Interviewer: How does a nanobody grip a patch of mostly hydrophobic and aromatic side chains on β-strands while satisfying the charged groups beside them? That is the problem posed by this UbiC transcription regulator-associated domain-containing protein from Actinomycetes.

The target sequence is: MVFIERLRYLGDLPLSLDLTYLVPDIGTEVLGHALESEDVFPLIEQVSGQPLGSASLALEAIPADPHTAATLQLPDGAALLMLERLTSLDDGRPVDLEYIRMRGDRITMRGSLTRSST

The starting nanobody is: EVQLVESGGGLVQPGGSLRLSCAASGRTSSIIVMGWFRQAPGQEREFVALIFWRVDMTDYSDSAKGRFTISRDNAKNTVYLQMNSLKPEDTGVYFCAATLSGGPPFAYWGQGTQVTVSS

Predicted complex (target, then binder):
């Protein structure tokens, strides 16, 4: 397993601290890229030669540990939104597991629901 | 804010087997990864195996592949390392480590359990 930690910004503001776990065959190839400036999803498709298929998501509220709080310029114990995302290739192979710790004071997730029609 | 306690180490002959356990307590609901590392005398700690707590994925070092199996029991907050075909070079202190969802990778460590494989 190859794992990568990236600090993501909105302008000059540290927004999220992303922990990415990649399966070894993909992760080794991805490490050859400029990860600060490139999105992981297109890189996975490029190095695997396959399109992504699906992802499963879980969202949690968690308190920041001292390291994450300092890195995101938050008080110790500040609220984070953590997104767990497991992404598979179009053949169903799981290849990417991410834990995205986002500032709770800067992030809003929005969605719409529509009642199913029959 | 987790505590990790290893057990199951001991003295074994080459070719033998041991099963290590690591019980987690404290903020165990925040665990996302658990792993095993080892340290031989005069050496740096080296990775042995890891298991993801919420998905069915594992990884092994080259020296562990085919001989060691990591597993978990989420209800008991326990990770296991089944070590088969043990060799003298497997001798060392085996440490359990954990990553929590709110922290850096492998920020929490147990005190270790001694494994000795006599030649």
């Amino acid at each position: 397993m190859v794992f990568i930690e990236r600090l993501r910004y909105l302008g000059d503001l540290p927004l999220s601290l992303d922990l990415t776990y990649l399966v070894p065959d993909i992760g080794t190839e991805v490490l050859g890229h400029a990860l600060e400036s490139e999105d992981v999803f297109p890189l996975i498709e490029q190095v695997s030669g396959q399109p992504l298929g699906s992802a499963s998501l879980a969202l949690e509220a968690i308190p920041a540990d001292p390291h994450t709080a300092a890195t995101l310029q938050l008080p110790d114990g500040a609220a984070l939104l953590m997104l767990e995302r497991l992404t598979s290739l179009d053949d169903g192979r799981p290849v990417d597991l991410e834990y995205i710790r986002m500032r709770g004071d800067r992030i809003t997730m929005r969605g719409s629901l529509t009642r199913s029609s029959t | 804010e987790v505590q990790l306690v290893e057990s199951g180490g001991g003295l074994v002959q080459p070719g033998g087997s041991l099963r290590l356990s690591c019980a987690a307590s404290g903020r165990t609901s925040s665990i996302i990864v658990m792993g095993w590392f080892r340290q031989a005398p005069g050496q740096e700690r080296e990775f042995v195996a890891l298991i993801f707590w919420r998905v069915d994925m594992t990884d092994y070092s080259d020296s562990a592949k085919g001989r060691f199996t990591i597993s978990r029991d989420n209800a008991k907050n326990t990770v296991y390392l089944q070590m088969n075909s043990l060799k003298p070079e497997d001798t060392g202190v085996y440490f359990c480590a954990a990553t929590l969802s709110g922290g850096p990778p492998f920020a929490y460590w147990g005190q270790g359990t001694q494994v000795t494989v006599s030649s």

Designer: Every structure and effect here is computed, with each outcome judged from a predicted interface and none measured. Numbering runs sequentially along each chain, without an antibody scheme.

At the start, the binder's CDR2 covers target Met1, Tyr21, Leu86 and Leu97, and its Arg54 forms salt bridges with target Glu60 and Glu84. CDR1 touches target Tyr99, while CDR3 reaches target Phe3, Leu19, His67, Thr68, Met82 and Arg101.

Interviewer: What happens with the binder mutations V55L, P104N and P105Q together?

Designer: The modelled interaction gets weaker. Originally, Val55 in CDR2 rests against target Leu86 and Leu97, while in CDR3 Pro104 meets target His67 and Pro105 meets Phe3 and Leu19. The variant has no reliable placement. Trading two rigid prolines for polar amides may be costly, but no single mutation can be blamed.

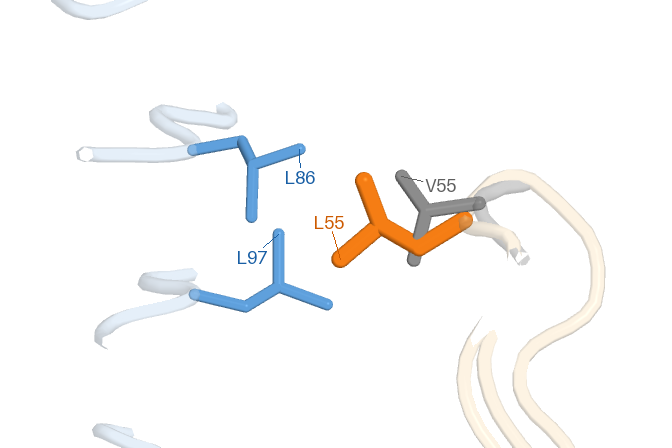
V55L near target Leu86 and Leu97, with the variant laid onto the earlier pose, the old side chain gray, the new one orange and target residues blue. Here and below, any dashes link polar atoms that lie close in one sampled model; some don't hold up in repeat predictions, and the text doesn't count them.

Interviewer: And G102H, in CDR3?

Designer: The modelled interaction is essentially unchanged. Gly102 hydrogen-bonds through its backbone to target Thr68, whereas histidine bonds to Asp65 and leans against Asp65 and His67. Elsewhere, binder Ile32 gains target Tyr21, but binder Asp59 and Ser101 lose their packing with target Met1 and Met82. Gains and losses seem to cancel, and glycine stays.

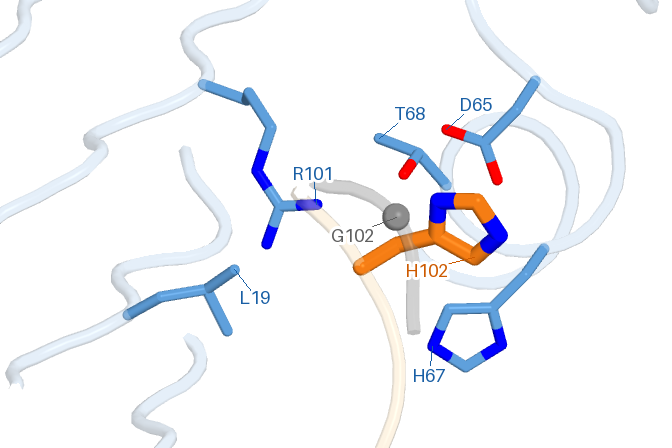
G102H among target Leu19, Asp65, His67, Thr68 and Arg101, with the old binder laid onto the new pose.

Interviewer: What does V55E do on its own?

Designer: It weakens the modelled interaction, and the binder's position becomes uncertain. Valine's neighbours are target Leu86 and Leu97, with Glu84 nearby. A carboxylate would probably pay to shed water there and face a like charge.

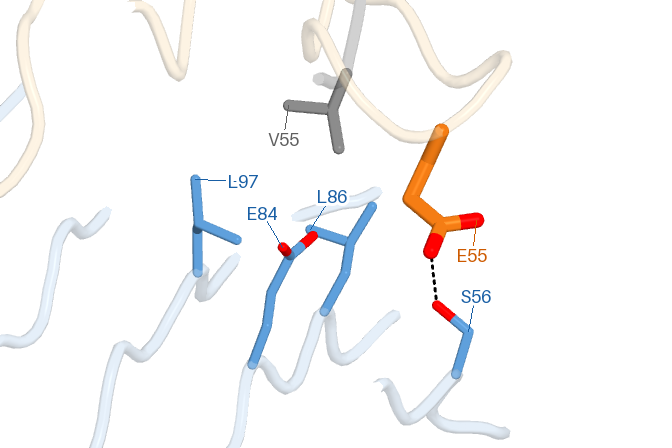
V55E beside target Ser56, Glu84, Leu86 and Leu97.

Interviewer: How about D59V, in CDR2?

Designer: The modelled interaction is weaker. Asp59 lies against target Met1 and hydrogen-bonds to its backbone. Valine's side chain cannot make that bond, which may be why no dependable pose emerges.

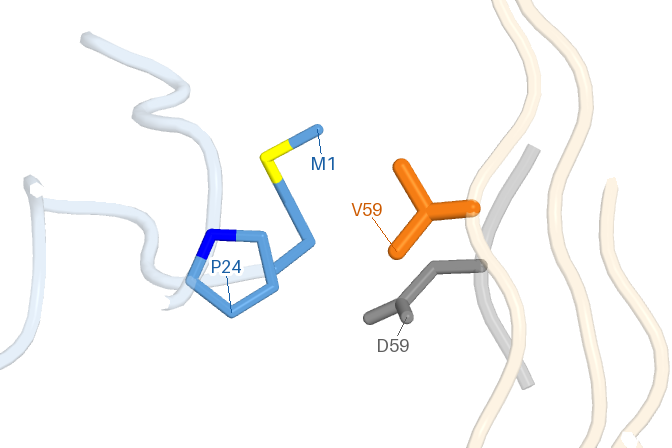
D59V with target Met1 and Pro24.

Interviewer: What comes of P105M?

Designer: The modelled interaction becomes much stronger, making this the best design so far. Methionine touches the same target residues as proline, Phe3 and Leu19, but the surroundings shift. Binder Phe37 and Phe47, both in the framework, now meet target Met1 as Phe52 lets go of it, and binder Leu50 reaches target Phe3. I infer that a longer, flexible hydrophobic side chain, perhaps with a freer backbone, lets this whole face settle more closely.

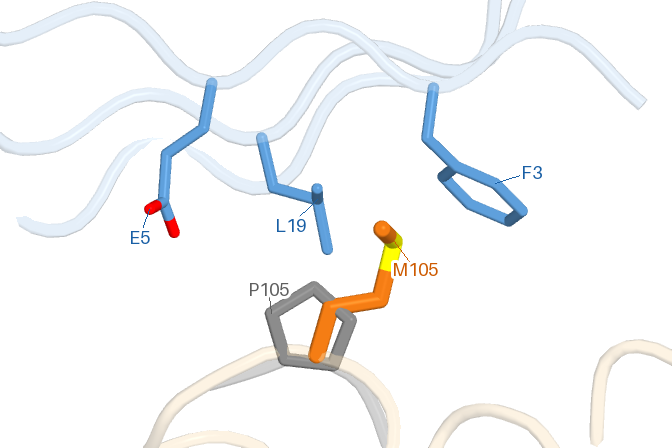
P105M beside target Phe3, Glu5 and Leu19.

Interviewer: And M105L at that same position?

Designer: That strengthens the modelled interaction further, and Leu105 is carried forward. Its partners are still target Phe3 and Leu19, so the contacts alone don't explain the gain. Branched leucine may fit more snugly, with less flexibility to give up.

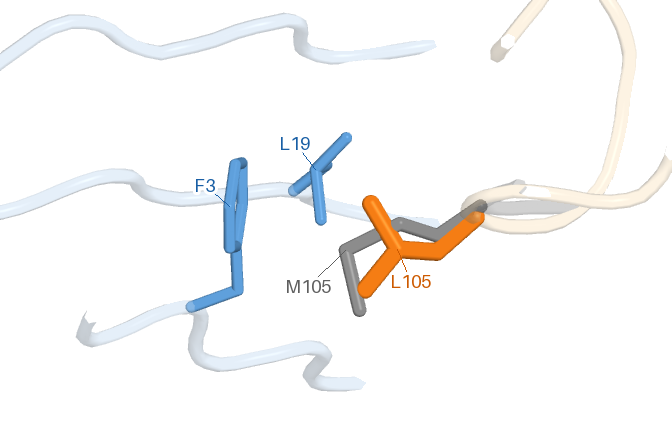
M105L against target Phe3 and Leu19.

Interviewer: How does a design with I32T, R54K and G102N fare?

Designer: Its modelled interaction is far weaker, with no trustworthy pose. In the best design so far, Ile32 in CDR1 touches target Tyr99, Arg54 pairs with Glu60 and Glu84, and the Gly102 backbone bonds to Asp65 and Thr68. Threonine is less hydrophobic, lysine spans two carboxylates less readily, and asparagine restricts the loop more than glycine. Any of these could contribute.

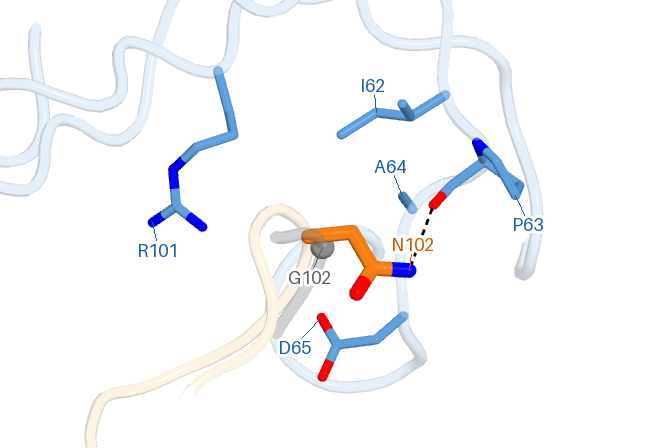
G102N near target Ile62, Pro63, Ala64, Asp65 and Arg101.

Interviewer: What about L50Y, F52L and T58V, all in CDR2?

Designer: Together they sharply weaken the modelled interaction. Leu50 normally contacts target Met1 and Phe3, Phe52 sits among Phe3, Tyr21 and Leu97, and Thr58 only grazes Tyr21. The variant cannot be placed with confidence. Tyrosine might crowd one spot while leucine underfills the next, though these effects aren't separated.

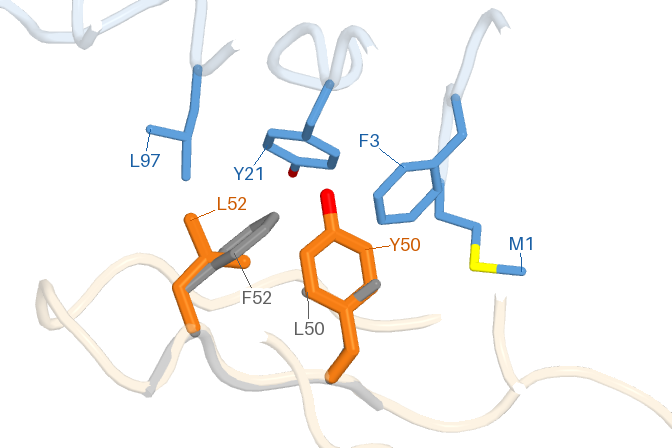
F52L and L50Y near target Met1, Phe3, Tyr21 and Leu97, with the variant laid onto the earlier pose.

Interviewer: What is the effect of V55Y?

Designer: The modelled interaction holds about level. Valine now touches only target Leu86, whereas tyrosine spreads over Glu84, Leu86 and Leu97 and hydrogen-bonds to Glu84. Binder Met57 also gains target Leu86. The position seems to have room for a large uncharged residue, but the extra contacts bring no clear benefit, so valine remains.

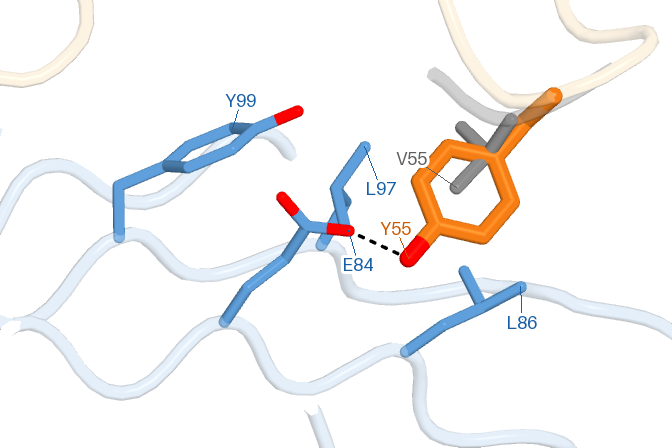
V55Y among target Glu84, Leu86, Leu97 and Tyr99.

Interviewer: And D59Y combined with G102N and G103N?

Designer: A much weaker modelled interaction results, without a credible pose. In the best design so far, Asp59 nestles against target Met1, Tyr21 and Pro24 and hydrogen-bonds to Tyr21. The Gly102 backbone bonds to target Asp65 and Thr68, and that of Gly103 to Arg101. Losing the carboxylate or constraining the glycine turn could each be responsible.

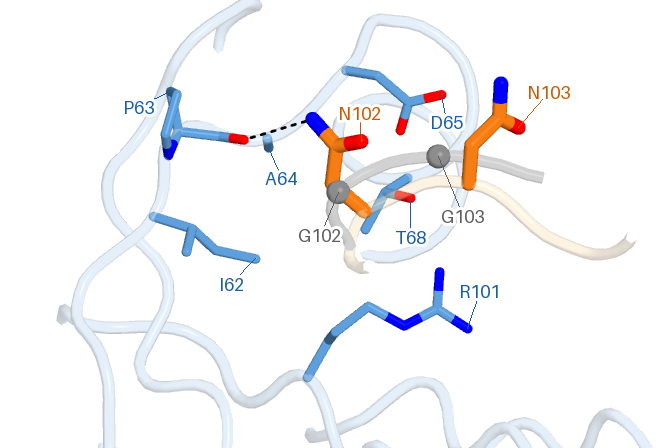
G102N and G103N near target Ile62, Pro63, Ala64, Asp65, Thr68 and Arg101.

Interviewer: What happens with D59N alone?

Designer: The modelled interaction weakens greatly. Asparagine keeps none of aspartate's hold on target Met1, Tyr21 and Pro24, and binder Phe37 and Phe106 also lose Met1. Since the two side chains are so alike in shape, the negative charge probably matters, perhaps by attracting the free amino group of target Met1.

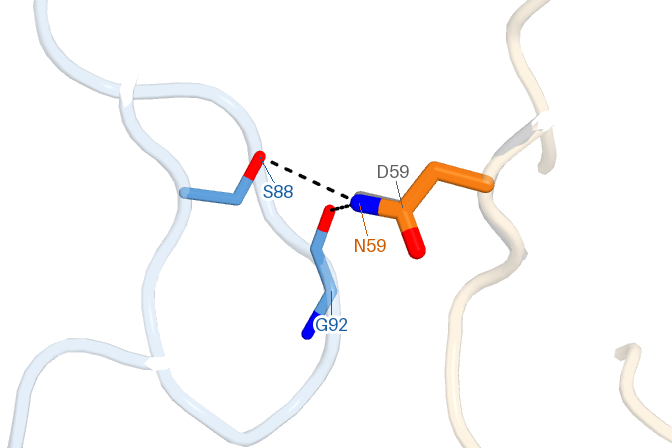
D59N with target Ser88 and Gly92, the old binder laid onto the new pose.

Interviewer: And next door, T58N?

Designer: There is no real change in the modelled interaction. Threonine and asparagine both just brush target Tyr21, so this position appears peripheral. Thr58 is retained.

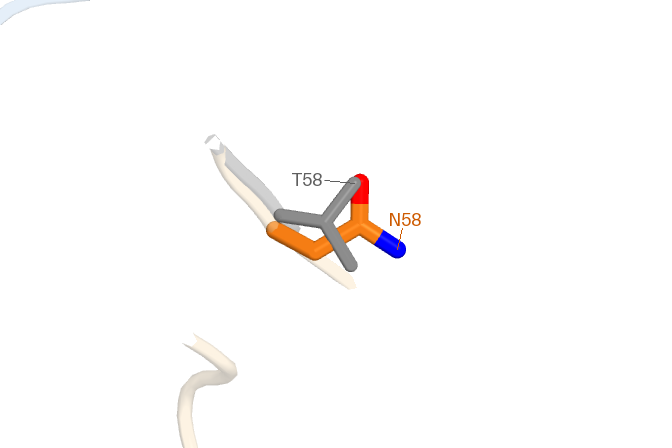
T58N, with no target residue close enough to be drawn.

Interviewer: What does D59T give?

Designer: It gives a far weaker modelled interaction. Threonine still touches target Met1 but loses Pro24 and Tyr21, hydrogen bond included, and binder Phe37 and Phe106 come away from Met1. A short, neutral hydroxyl side chain seems unable to replace the carboxylate.

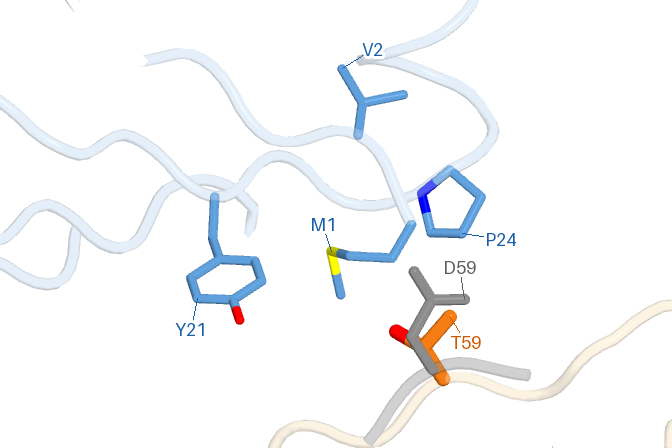
D59T beside target Met1, Val2, Tyr21 and Pro24.

Interviewer: How about F106M, in CDR3?

Designer: The modelled interaction drops steeply. Phe106 lies against target Met1, while methionine finds no consistent partner, and binder Phe37, Phe47 and Leu50 all lose Met1 too. Binder Arg54 gains packing with target Glu84 and Asp59 bonds to the Met1 backbone, without making up the loss. The ring probably forms one wall of a pocket for that target methionine.

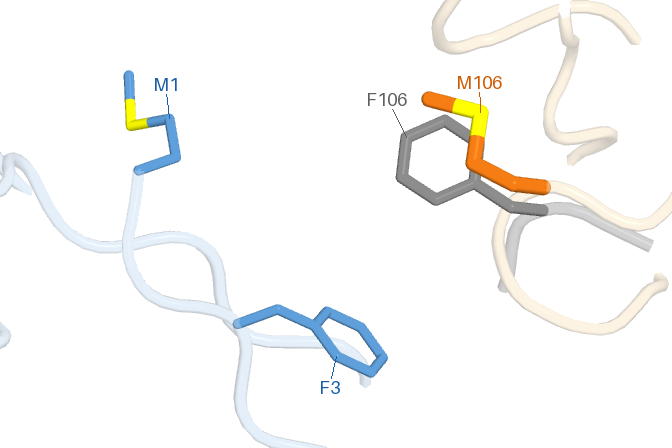
F106M with target Met1 and Phe3.

Interviewer: What follows from D59M?

Designer: The modelled interaction is much weaker, and the pose is uncertain. Methionine could offer hydrophobic surface to target Met1 and Pro24, but it lacks aspartate's charge and is a poor hydrogen-bond partner for Tyr21. That fits a need for an acid here.

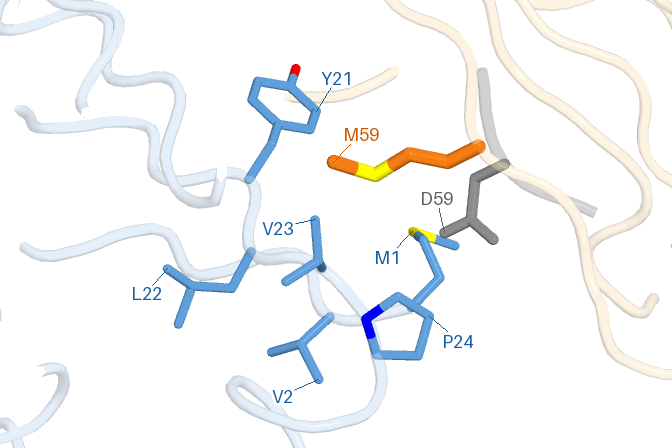
D59M near target Met1, Val2, Tyr21, Leu22, Val23 and Pro24.

Interviewer: And L50M?

Designer: That weakens the modelled interaction by a wide margin, although methionine touches target Met1 and Phe3 just as leucine does. Binder Met57 and Asp59 make new contacts with Met1, and Leu105 with target Tyr21. However, binder Phe37 and Phe47 lose Met1, and Phe52 loses target Phe3. Leucine's branched shape may be what keeps these aromatic neighbours seated.

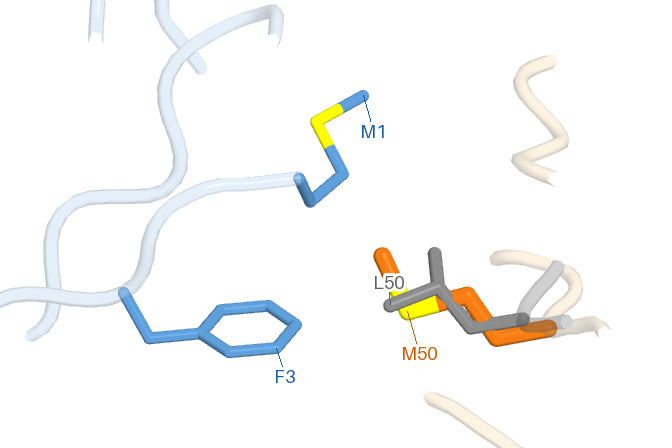
L50M against target Met1 and Phe3.

Interviewer: What about V33A, D59E and S101L together?

Designer: The modelled interaction gets stronger, and all three are kept. Position 33 in CDR1 has no lasting target contact as either valine or alanine. Glu59 preserves the charge, the contacts with target Met1 and Pro24 and the bond to Tyr21, and adds a bond to the Met1 backbone. In CDR3, Ser101 touched target Met82 and bonded through its backbone to Arg101, whereas leucine lies across Met82, Tyr99 and Arg101.

Binder Arg54 also gains packing with target Glu84 and Tyr99. Meanwhile, Gly102 loses its bond to target Asp65, Gly103 its bond to Arg101, and Pro104 its contact with His67. Broader hydrophobic coverage and a longer acid could both help, but no mutation can be credited alone.

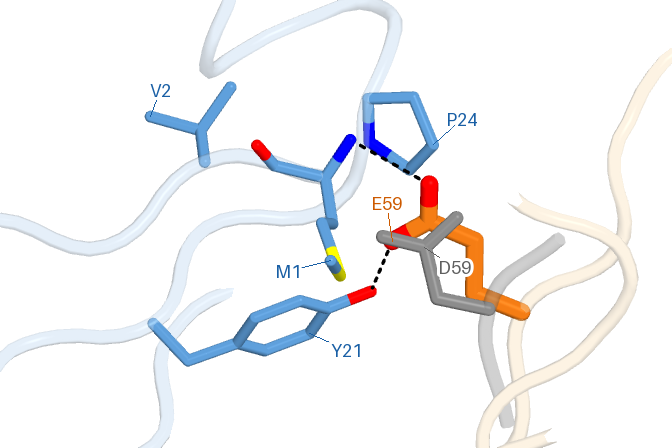
D59E beside target Met1, Val2, Tyr21 and Pro24.

Interviewer: Which design is best overall?

Designer: That one, carrying V33A, D59E, S101L and P105L. Its modelled interaction is far stronger than the starting design's, and its interface is predicted with confidence.

Its sequence is: EVQLVESGGGLVQPGGSLRLSCAASGRTSSIIAMGWFRQAPGQEREFVALIFWRVDMTEYSDSAKGRFTISRDNAKNTVYLQMNSLKPEDTGVYFCAATLLGGPLFAYWGQGTQVTVSS

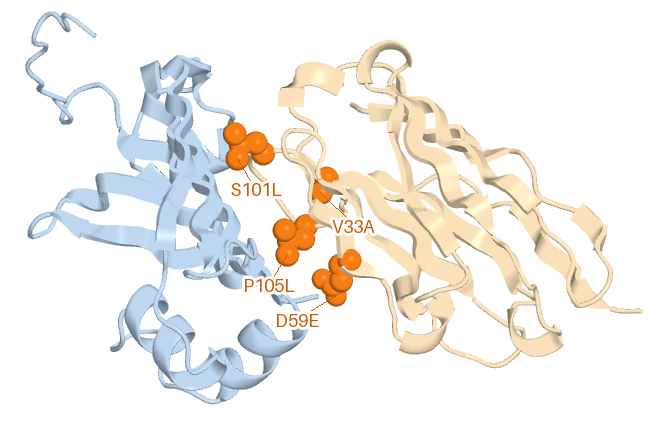
The final complex, with the target pale blue, the binder pale orange and side chains that differ from the start shown as orange spheres.

Interviewer: So what does this target want from a binder?

Designer: The predictions favor a well-fitted hydrophobic cradle for the start of the target chain. Binder Phe37, Phe47 and Phe106 surround target Met1, while Leu50, Phe52 and Leu105 cover Phe3 and, between them, Leu19, Tyr21 and Leu97. Shape seems to count, since leucine is preferred to methionine at 50 and 105, as is phenylalanine at 106. Beside this cluster, position 59 wants aspartate or glutamate, facing target Met1 and Tyr21. If this domain is cut from a longer protein, that chain end may look different there.

The best design also has Arg54 pairing with target Glu60 and Glu84, Met57 covering Tyr21, Leu86, Pro94 and Val95, and Ile32 and Leu101 meeting Tyr99, though none is tested by a single mutation. Tyrosine at 55, asparagine at 58 and histidine at 102 are tolerated without gain. The predictions argue against a neutral residue at 59, an acid at 55, and swaps that loosen the aromatic packing around target Met1.